Changing a nanobody against a STAS domain-containing protein

The target is a STAS domain-containing protein from Gemmatimonadota: MSSIAVVEAPVPSLVAPFRLTSDHRLDFRRASLEALAAAAQAGEPAVSIDLTRTIELDASGLGVLVLLQKRARERGLRTRLVNPARAVREMLQLTRLDSLFELVTLE

The starting nanobody, numbered sequentially along its chain, is: QVQLVESGGGLVQPGGSLRLSCAASRSLLGAILVGWYRQAPGKERESVASHNAFDYTRYADSVKGRFTISRDNAKNTVYLQMNSLKPEDTAVYYCTTVYGSTRKRSWGQGTQVTVSS

Predicted structure:
């Protein structure tokens, strides 16, 4: 167990809502871009979105994650998705977007 | 659910071109992915080209610069333009779609492409 004994668990840049869908799209987009700016200003290598409690994702919500990834890449940051549930992983695989994100499972 | 019908396959000499078409029975506006796979004899089916609802296009390394995926939403048709064909491109080519509403991948029956002198 030498590889991932991170000194402390990474603090996510933003905690995603239960439903990452059209109803939450605008609020989540705003919060995501703010989190990106803060991570970039802090010199973080990635903007991290905590998906632990996210149970639903549709194409609108995935579109916000794609936008975030494009903006993060422009600033040289990776986009980390923490604890993505099966629904999130399946959507990324079906759209062939999984390589754009760093998928991390924590404890 | 959705029916996909490929056409445009055939026999062509090395260096030639073919354009494959795939007619979908449902509007492509609902598709979150359209793509082409191929399967040569004795090999596993492999991705050739794909285009998703977020405007990302991907090609297998072996076809980059030679193949182009496109679509015509008004005709519910996906295309694969294949230029500079090589014998190793010989395969059955399958159209595929994933619709956001079902999140299930659908396949056509395939069209044979044979590149041979």
């Amino acid at each position: 167990m030498s590889s991932i004994a991170v000194v402390e668990a990474p603090v996510p840049s933003l905690v995603a809502p239960f439903r990452l869908t059209s109803d939450h799209r605008l609020d989540f987009r705003r919060a995501s871009l703010e989190a990106l700016a803060a991570a970039a200003q802090a010199g973080e290598p990635a903007v991290s979105i905590d998906l632990t409690r996210t149970i639903e994702l549709d194409a609108s919500g995935l579109g916000v994650l794609v936008l975030l990834q494009k903006r993060a890449r422009e600033r040289g940051l990776r986009t980390r998705l923490v604890n993505p549930a099966r629904a999130v992983r399946e959507m990324l695989q079906l759209t062939r977007l999984d390589s754009l994100f760093e998928l991390v499972t924590l404890e | 659910q959705v029916q996909l019908v490929e056409s445009g396959g055939g026999l062509v000499q090395p260096g030639g071109s073919l354009r494959l078409s795939c007619a979908a029975s449902r509007s492509l506006l609902g598709a979150i992915l359209v793509g082409w796979y191929r399967q040569a004899p004795g090999k596993e089916r492999e991705s050739v080209a794909s285009h998703n609802a977020f405007d990302y296009t991907r090609y297998a390394d072996s076809v980059k610069g030679r193949f182009t995926i496109s679509r015509d939403n008004a005709k519910n048709t996906v295309y694969l333009q294949m230029n500079s064909l090589k014998p190793e491109d010989t395969a059955v080519y399958y159209c595929t779609t994933v619709y956001g509403s079902t999140r299930k991948r659908s396949w056509g029956q395939g069209t044979q492409v044979t590149v041979s002198s």

Every structure and outcome here comes from prediction rather than measurement.

Would changing the binder's Tyr56 to Leu make it bind less well than the starting design, our baseline? Yes, it is predicted to bind far less well. Tyr56, in CDR2, lies against the target's Val66, Lys70, Leu97 and Leu100. Leucine keeps the hydrophobic character but lacks the ring and hydroxyl, and the design has no reliable bound structure to explain the drop.

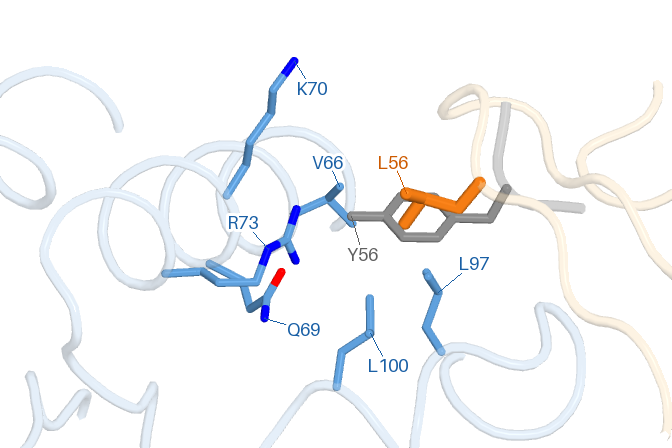
Tyr56 to Leu, with the old side chain in gray, the new one in orange, and target residues including Val66, Lys70 and Leu97 in blue. In every panel, a dashed line is a polar contact in that particular model; the text counts only contacts that most of the models share.

Does changing Ile32 to Tyr and Tyr56 to Gln weaken binding? Yes, predicted binding falls sharply. Ile32, in CDR1, rests on the target's Met91 and Thr95. Tyrosine may crowd that spot, while glutamine brings a polar amide to a mostly hydrophobic patch, but the new arrangement is uncertain and either change could be responsible.

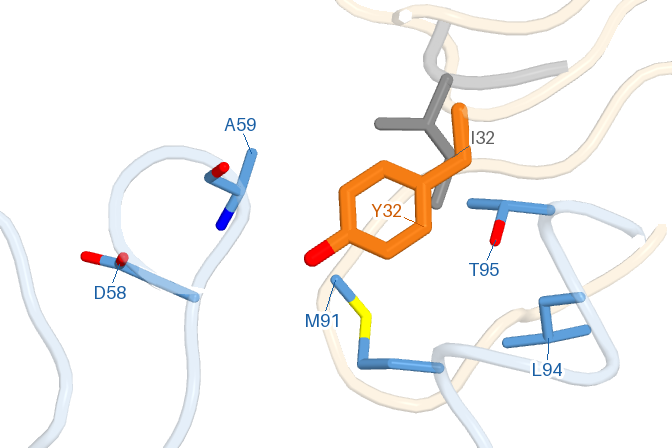
Ile32 to Tyr, overlaid on the baseline pose near the target's Met91 and Thr95.

Is it fair to say that a design with Tyr56 to Trp and Val98 to Met outperforms the baseline? No, it is predicted to underperform by a wide margin. Val98, in CDR3, touches the target's Leu94. Both replacements are larger and might not fit, though the modelled complex is too uncertain to show a clash.

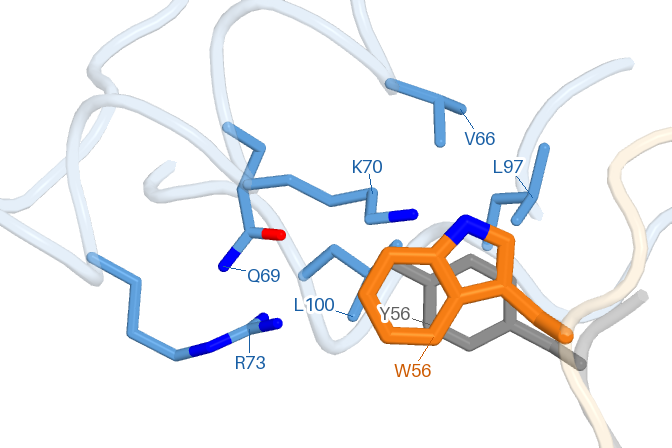
Tyr56 to Trp beside the target's Val66, Lys70, Leu97 and Leu100.

Is binding preserved with Asn52 to Arg and Tyr56 to Phe? No, it is predicted to be greatly reduced, with no dependable placement of the binder. Asn52, in CDR2, hydrogen-bonds to the backbone of the target's Thr95, where a long, charged arginine may fit poorly. Phenylalanine removes only a hydroxyl, but its share of the loss cannot be separated out.

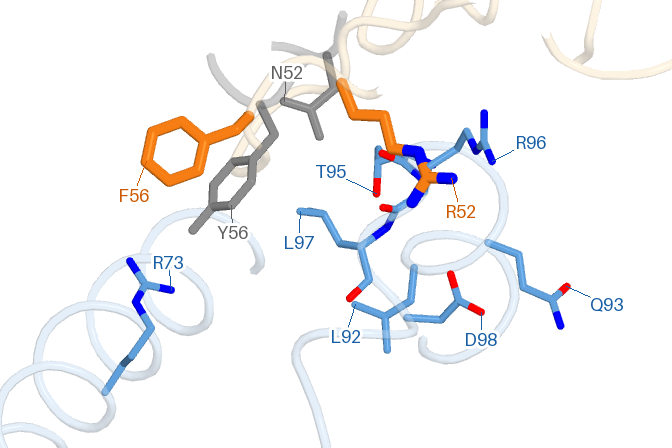
Asn52 to Arg and Tyr56 to Phe, overlaid on the baseline pose near the target's Thr95, Arg96 and Leu97.

How would binding shift if the binder took on Asn52 to Gln and Phe54 to Asp? It is expected to weaken greatly. Phe54, in CDR2, covers the target's Leu62, Gly63, Val66 and Leu97. Burying a charged aspartate there would probably be costly, and glutamine may displace the amide that bonds to the target's Thr95. The new contacts remain unresolved.

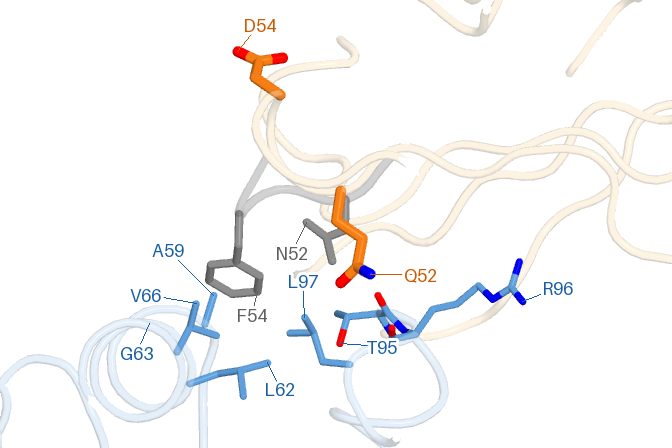
Asn52 to Gln and Phe54 to Asp, overlaid on the baseline pose near the target's Leu62, Val66 and Thr95.

Do Asn52 to Ser and Arg58 to Tyr improve recognition of the target? No, predicted recognition becomes much worse, and no clear binding mode emerges. The binder's Arg58, in CDR2, leans on the target's Arg96 and hydrogen-bonds to its backbone and to Ser99. Tyrosine is unlikely to reproduce both bonds, and serine may be too short to reach the target's Thr95.

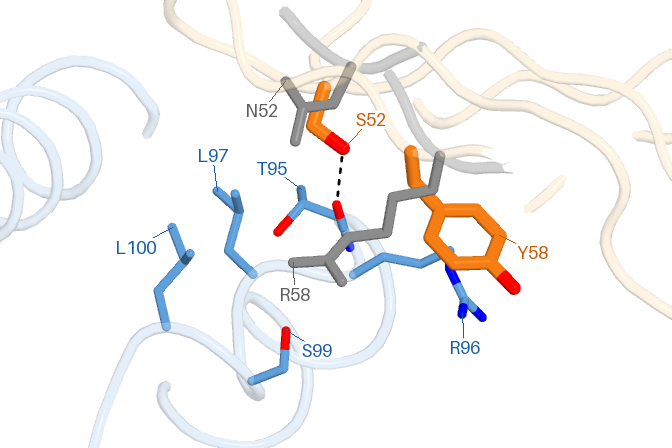
Asn52 to Ser and Arg58 to Tyr beside the target's Thr95, Arg96 and Ser99.

Would a design with Ser50 to Trp bind less well than the baseline? No, it is predicted to bind about as well. Ser50, in CDR2, only grazes the target's Arg96, whereas tryptophan lies against it. That arginine trades a hydrogen bond with the binder's Ser47 for one with Tyr37. The binder's Phe54 replaces Leu33 against the target's Thr95, and its Arg103 reaches the target's Leu94. Gains and losses seem to cancel, and Ser50 stays.

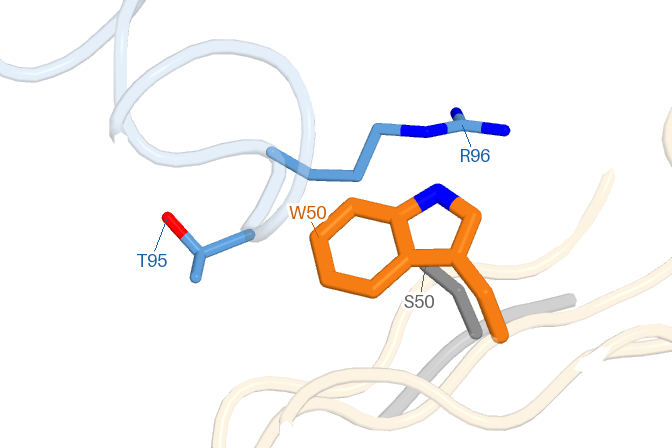
Ser50 to Trp beside the target's Thr95 and Arg96.

Does changing Phe54 to Thr and Arg105 to Trp weaken binding? Yes, severely, according to a prediction that leaves the binder's position in doubt. Threonine is probably too small to cover the patch beneath Phe54. Arg105, in CDR3, only brushes the target's Leu94, but a bulky tryptophan there could also contribute.

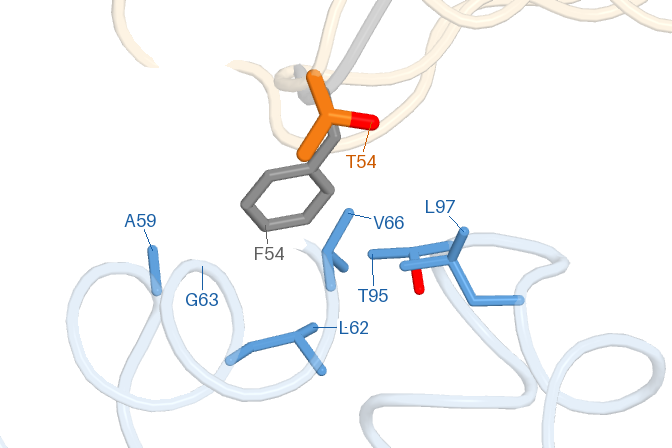
Phe54 to Thr, overlaid on the baseline pose near the target's Leu62, Gly63 and Val66.

Can we say that a design with Leu33 to Gln and Ser50 to Thr beats the baseline? No, its computed binding is far poorer. Leu33, in CDR1, sits against the target's Thr95 and Arg96, and Ser50 is close to the same arginine. A polar amide or an extra methyl could disturb this corner, although no trustworthy structure shows how.

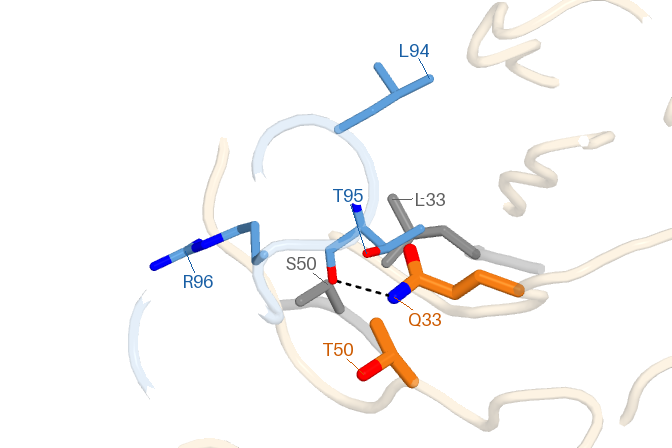
Leu33 to Gln and Ser50 to Thr beside the target's Leu94, Thr95 and Arg96.

Is binding preserved with Tyr56 to Ile? Yes, predicted binding is essentially preserved, and the baseline keeps its tyrosine. Isoleucine loses the target's Lys70 and only skims Val66, Leu97 and Leu100, while the binder's Ser47 loses its bond to the target's Arg96. The ring therefore appears dispensable, and these contacts do not explain why leucine fares so much worse than its isomer.

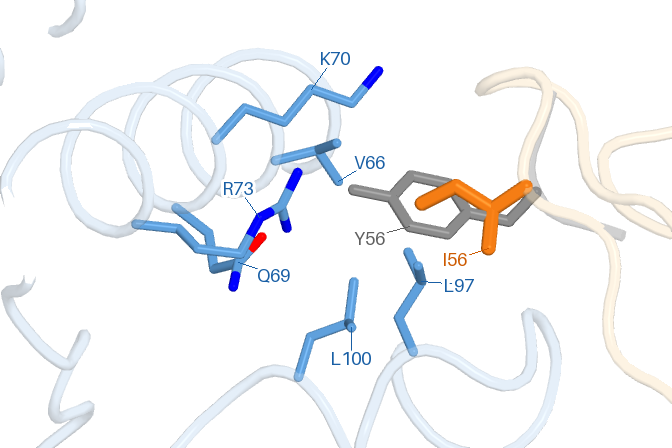
Tyr56 to Ile beside the target's Val66, Lys70, Leu97 and Leu100.

How would binding shift with Tyr56 to Val? It is not expected to shift, so the baseline stands. Valine retains contact only with the target's Leu97, and the binder's Ser50 takes over from Ser47 in bonding to the target's Arg96. Valine and isoleucine both branch next to the backbone, a shape that may suit this site better than that of leucine.

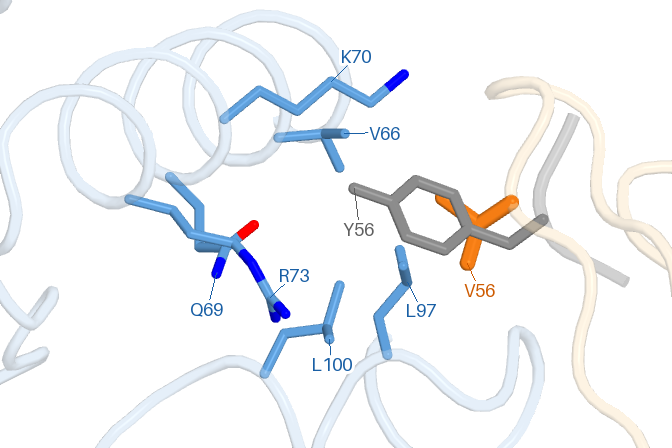
Tyr56 to Val beside the target's Val66, Leu97 and Leu100.

Do Leu33 to Ser and Phe54 to Tyr improve recognition? No, modelled recognition worsens greatly, with no convincing bound arrangement. Serine removes most of the side chain that meets the target's Thr95 and Arg96, while tyrosine adds a hydroxyl near its hydrophobic Leu62 and Val66. Lost packing and a buried polar group are both plausible causes.

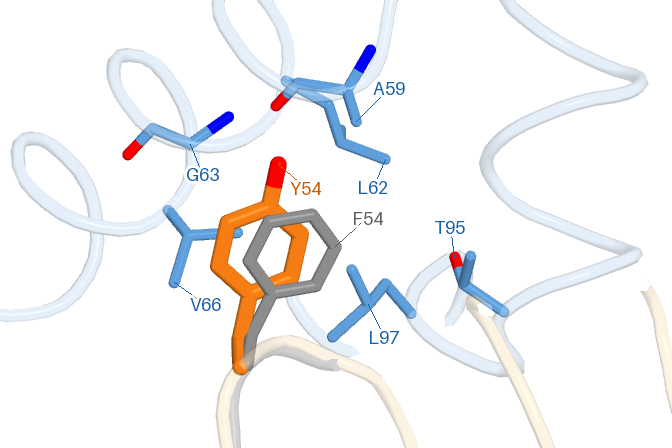
Phe54 to Tyr, overlaid on the baseline pose near the target's Leu62, Gly63 and Val66.

Is it fair to say that a design with Val98 to Ile and Arg103 to Lys outperforms the baseline? Yes, it is predicted to bind better, and both CDR3 changes enter the baseline. Ile98 keeps valine's contact with the target's Leu94. Lys103 gives up arginine's hydrogen bond to the backbone of the target's Leu57, but keeps Met91 and adds Leu94.

Elsewhere, the binder's Tyr37 gains a hydrogen bond to the target's Arg96 and its Asn52 settles against the target's Thr95, although its Arg105 comes near the like charge of Arg96. Fuller coverage of the hydrophobic surface may explain the gain, but neither change can be credited alone.

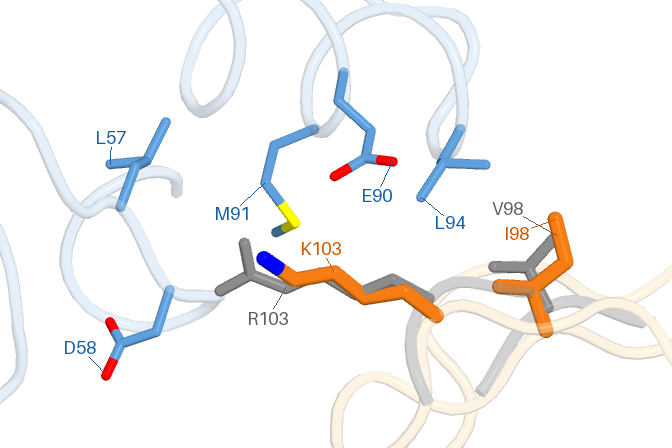
Val98 to Ile and Arg103 to Lys beside the target's Leu57, Met91 and Leu94.

Is binding preserved when this baseline takes on Leu33 to Phe and Ile98 to Met? No, predicted binding drops steeply. Leu33 now rests on the target's Thr95, and Ile98 on its Leu94. Both replacements are hydrophobic, which suggests that shape matters at one or both sites, though their contacts cannot be established.

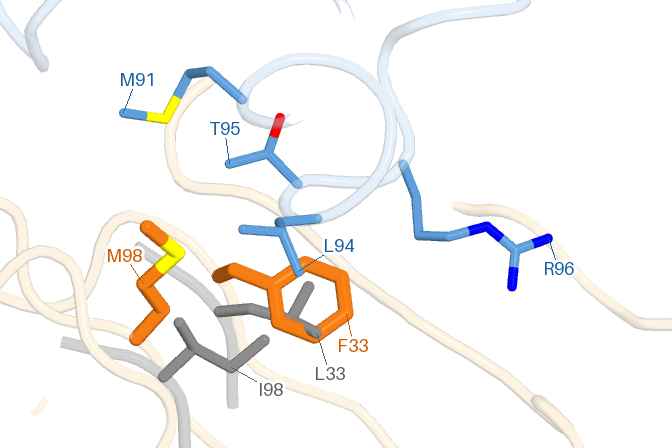
Leu33 to Phe and Ile98 to Met beside the target's Met91, Leu94 and Thr95.

How would binding respond to Asn52 to Ser and Arg105 to Asp? It is expected to become much weaker, and the complex is poorly defined. Aspartate removes a positive charge near the target's Arg96, which sounds helpful, but serine may sacrifice asparagine's bond and packing with the target's Thr95. Both designs containing Ser52 fare poorly, yet neither isolates it.

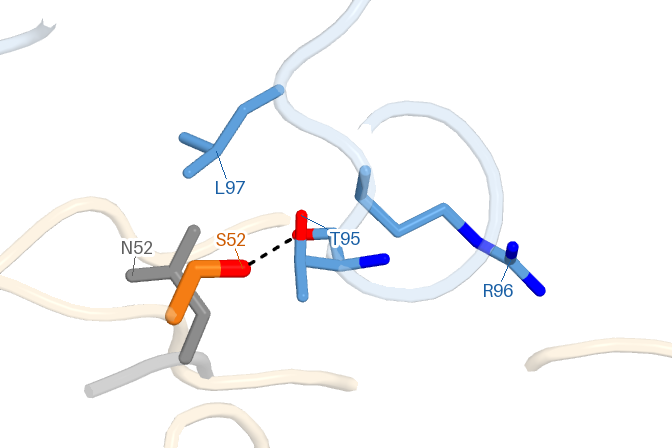
Asn52 to Ser beside the target's Thr95, Arg96 and Leu97.

Do Ile32 to Arg and Lys103 to Met improve recognition? No, it is predicted to be far worse. In this baseline Ile32 touches the target's Met91, Leu94 and Thr95, a largely nonpolar setting that probably disfavors arginine. Methionine could in principle keep lysine's contacts with the first two, but without a reliable structure its effect is unknown.

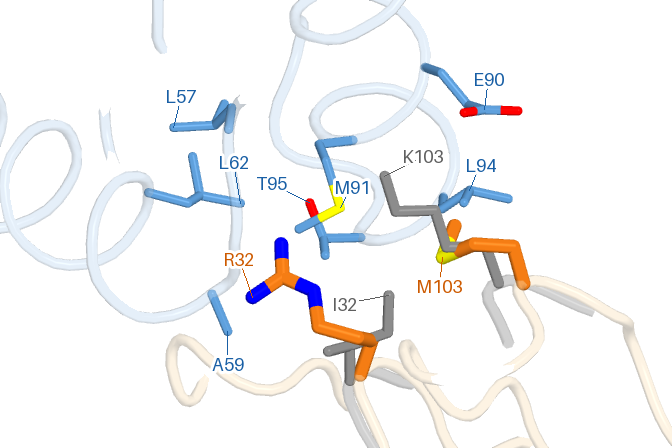
Ile32 to Arg and Lys103 to Met, overlaid on the baseline pose near the target's Met91, Leu94 and Thr95.

Would a design with Leu33 to Tyr and Arg58 to Ile bind less well than the baseline? Yes, far less well in the prediction, which cannot settle where it sits. Tyrosine may be too bulky for leucine's place against the target's Thr95. Isoleucine removes a like charge beside the target's Arg96, but may also lose the packing that arginine supplies there.

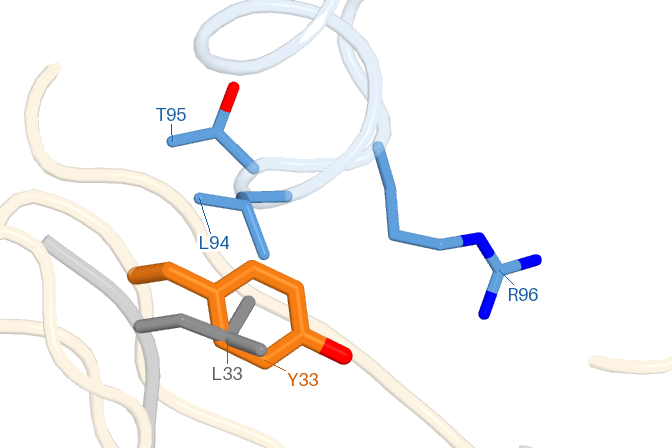
Leu33 to Tyr beside the target's Leu94, Thr95 and Arg96.

Does changing Asn52 to Phe weaken binding? No, it strengthens predicted binding, and Phe52 joins the baseline. The hydrogen bond to the backbone of the target's Thr95 disappears, but the ring lies across both Thr95 and Leu97. As this change comes alone, it shows that the bond is dispensable in the model, perhaps because hydrophobic packing replaces it.

Other binder residues adjust: Ile98 reaches the target's Thr95, and Arg105 bonds to the backbone of its Leu94. Meanwhile Ile32, Ser47 and Phe54 lose interactions with the target's Thr95, Arg96 and Leu97, respectively.

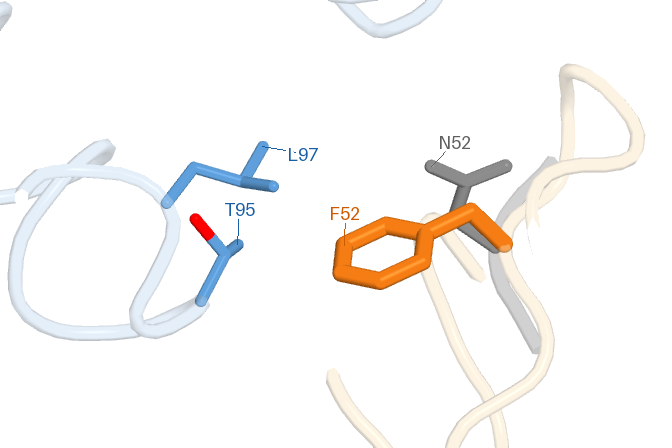
Asn52 to Phe near the target's Thr95 and Leu97, with the previous binder overlaid on the new pose.

Can we say that a design with Arg58 to Asp and Gly100 to Glu beats the baseline? Yes, its predicted binding is stronger, and both changes are kept. In the baseline, Arg58 hydrogen-bonds to the target's Ser99 and Arg96 backbone. Aspartate instead forms a salt bridge with Arg96, which also gains packing from the binder's Ser47.

Gly100, in CDR3, has no steady contact, whereas glutamate hydrogen-bonds to the backbone of the target's Ala59 and touches the target's own Asp58, despite their like charges. The new attractions probably outweigh that repulsion, though the share of each change is unknown.

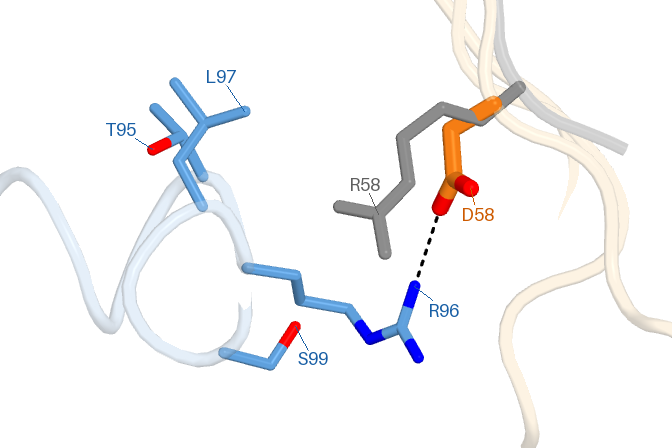
Arg58 to Asp beside the target's Arg96 and Ser99.

This design is the best overall, predicted to bind far better than the start and with a confidently modelled interface. It carries Asn52 to Phe, Arg58 to Asp, Val98 to Ile, Gly100 to Glu and Arg103 to Lys: QVQLVESGGGLVQPGGSLRLSCAASRSLLGAILVGWYRQAPGKERESVASHFAFDYTDYADSVKGRFTISRDNAKNTVYLQMNSLKPEDTAVYYCTTIYESTKKRSWGQGTQVTVSS

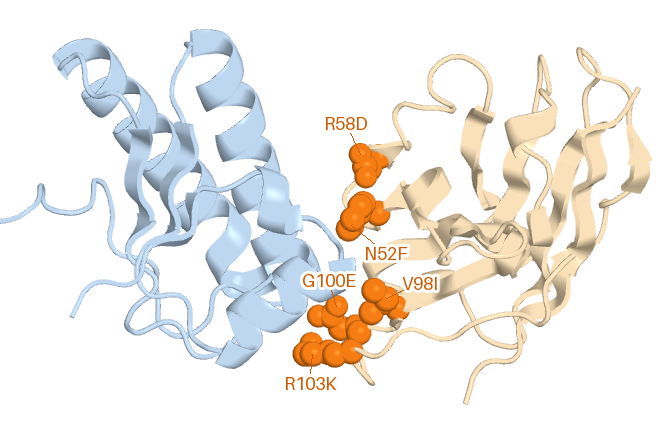
The final complex, with the target in pale blue, the binder in pale orange and the side chains that differ from the start as orange spheres.

What does this target want from a binder? The predictions favor well-fitted hydrophobic side chains over its helices. In CDR2, Phe52 covers the target's Thr95 and Leu97, Phe54 its Leu62, Gly63 and Val66, and Tyr56 its Val66, Leu97 and Leu100. Isoleucine or valine serves about as well at binder position 56 in the starting design. The aliphatic Ile32, Leu33 and Ile98, together with Lys103, cover the target's Ala59, Met91, Leu94 and Thr95.

Around that core, the predictions favor polar partners: the binder's acidic Asp58 and framework Ser47 for the target's Arg96, and its Glu100 and Arg105 for the target's backbone. They argue against leucine at binder position 56. More tentatively, since the evidence comes from paired changes, they favor keeping Phe54 and avoiding aromatic or polar replacements at binder positions 32 and 33, serine, glutamine or arginine at 52, and methionine at 98.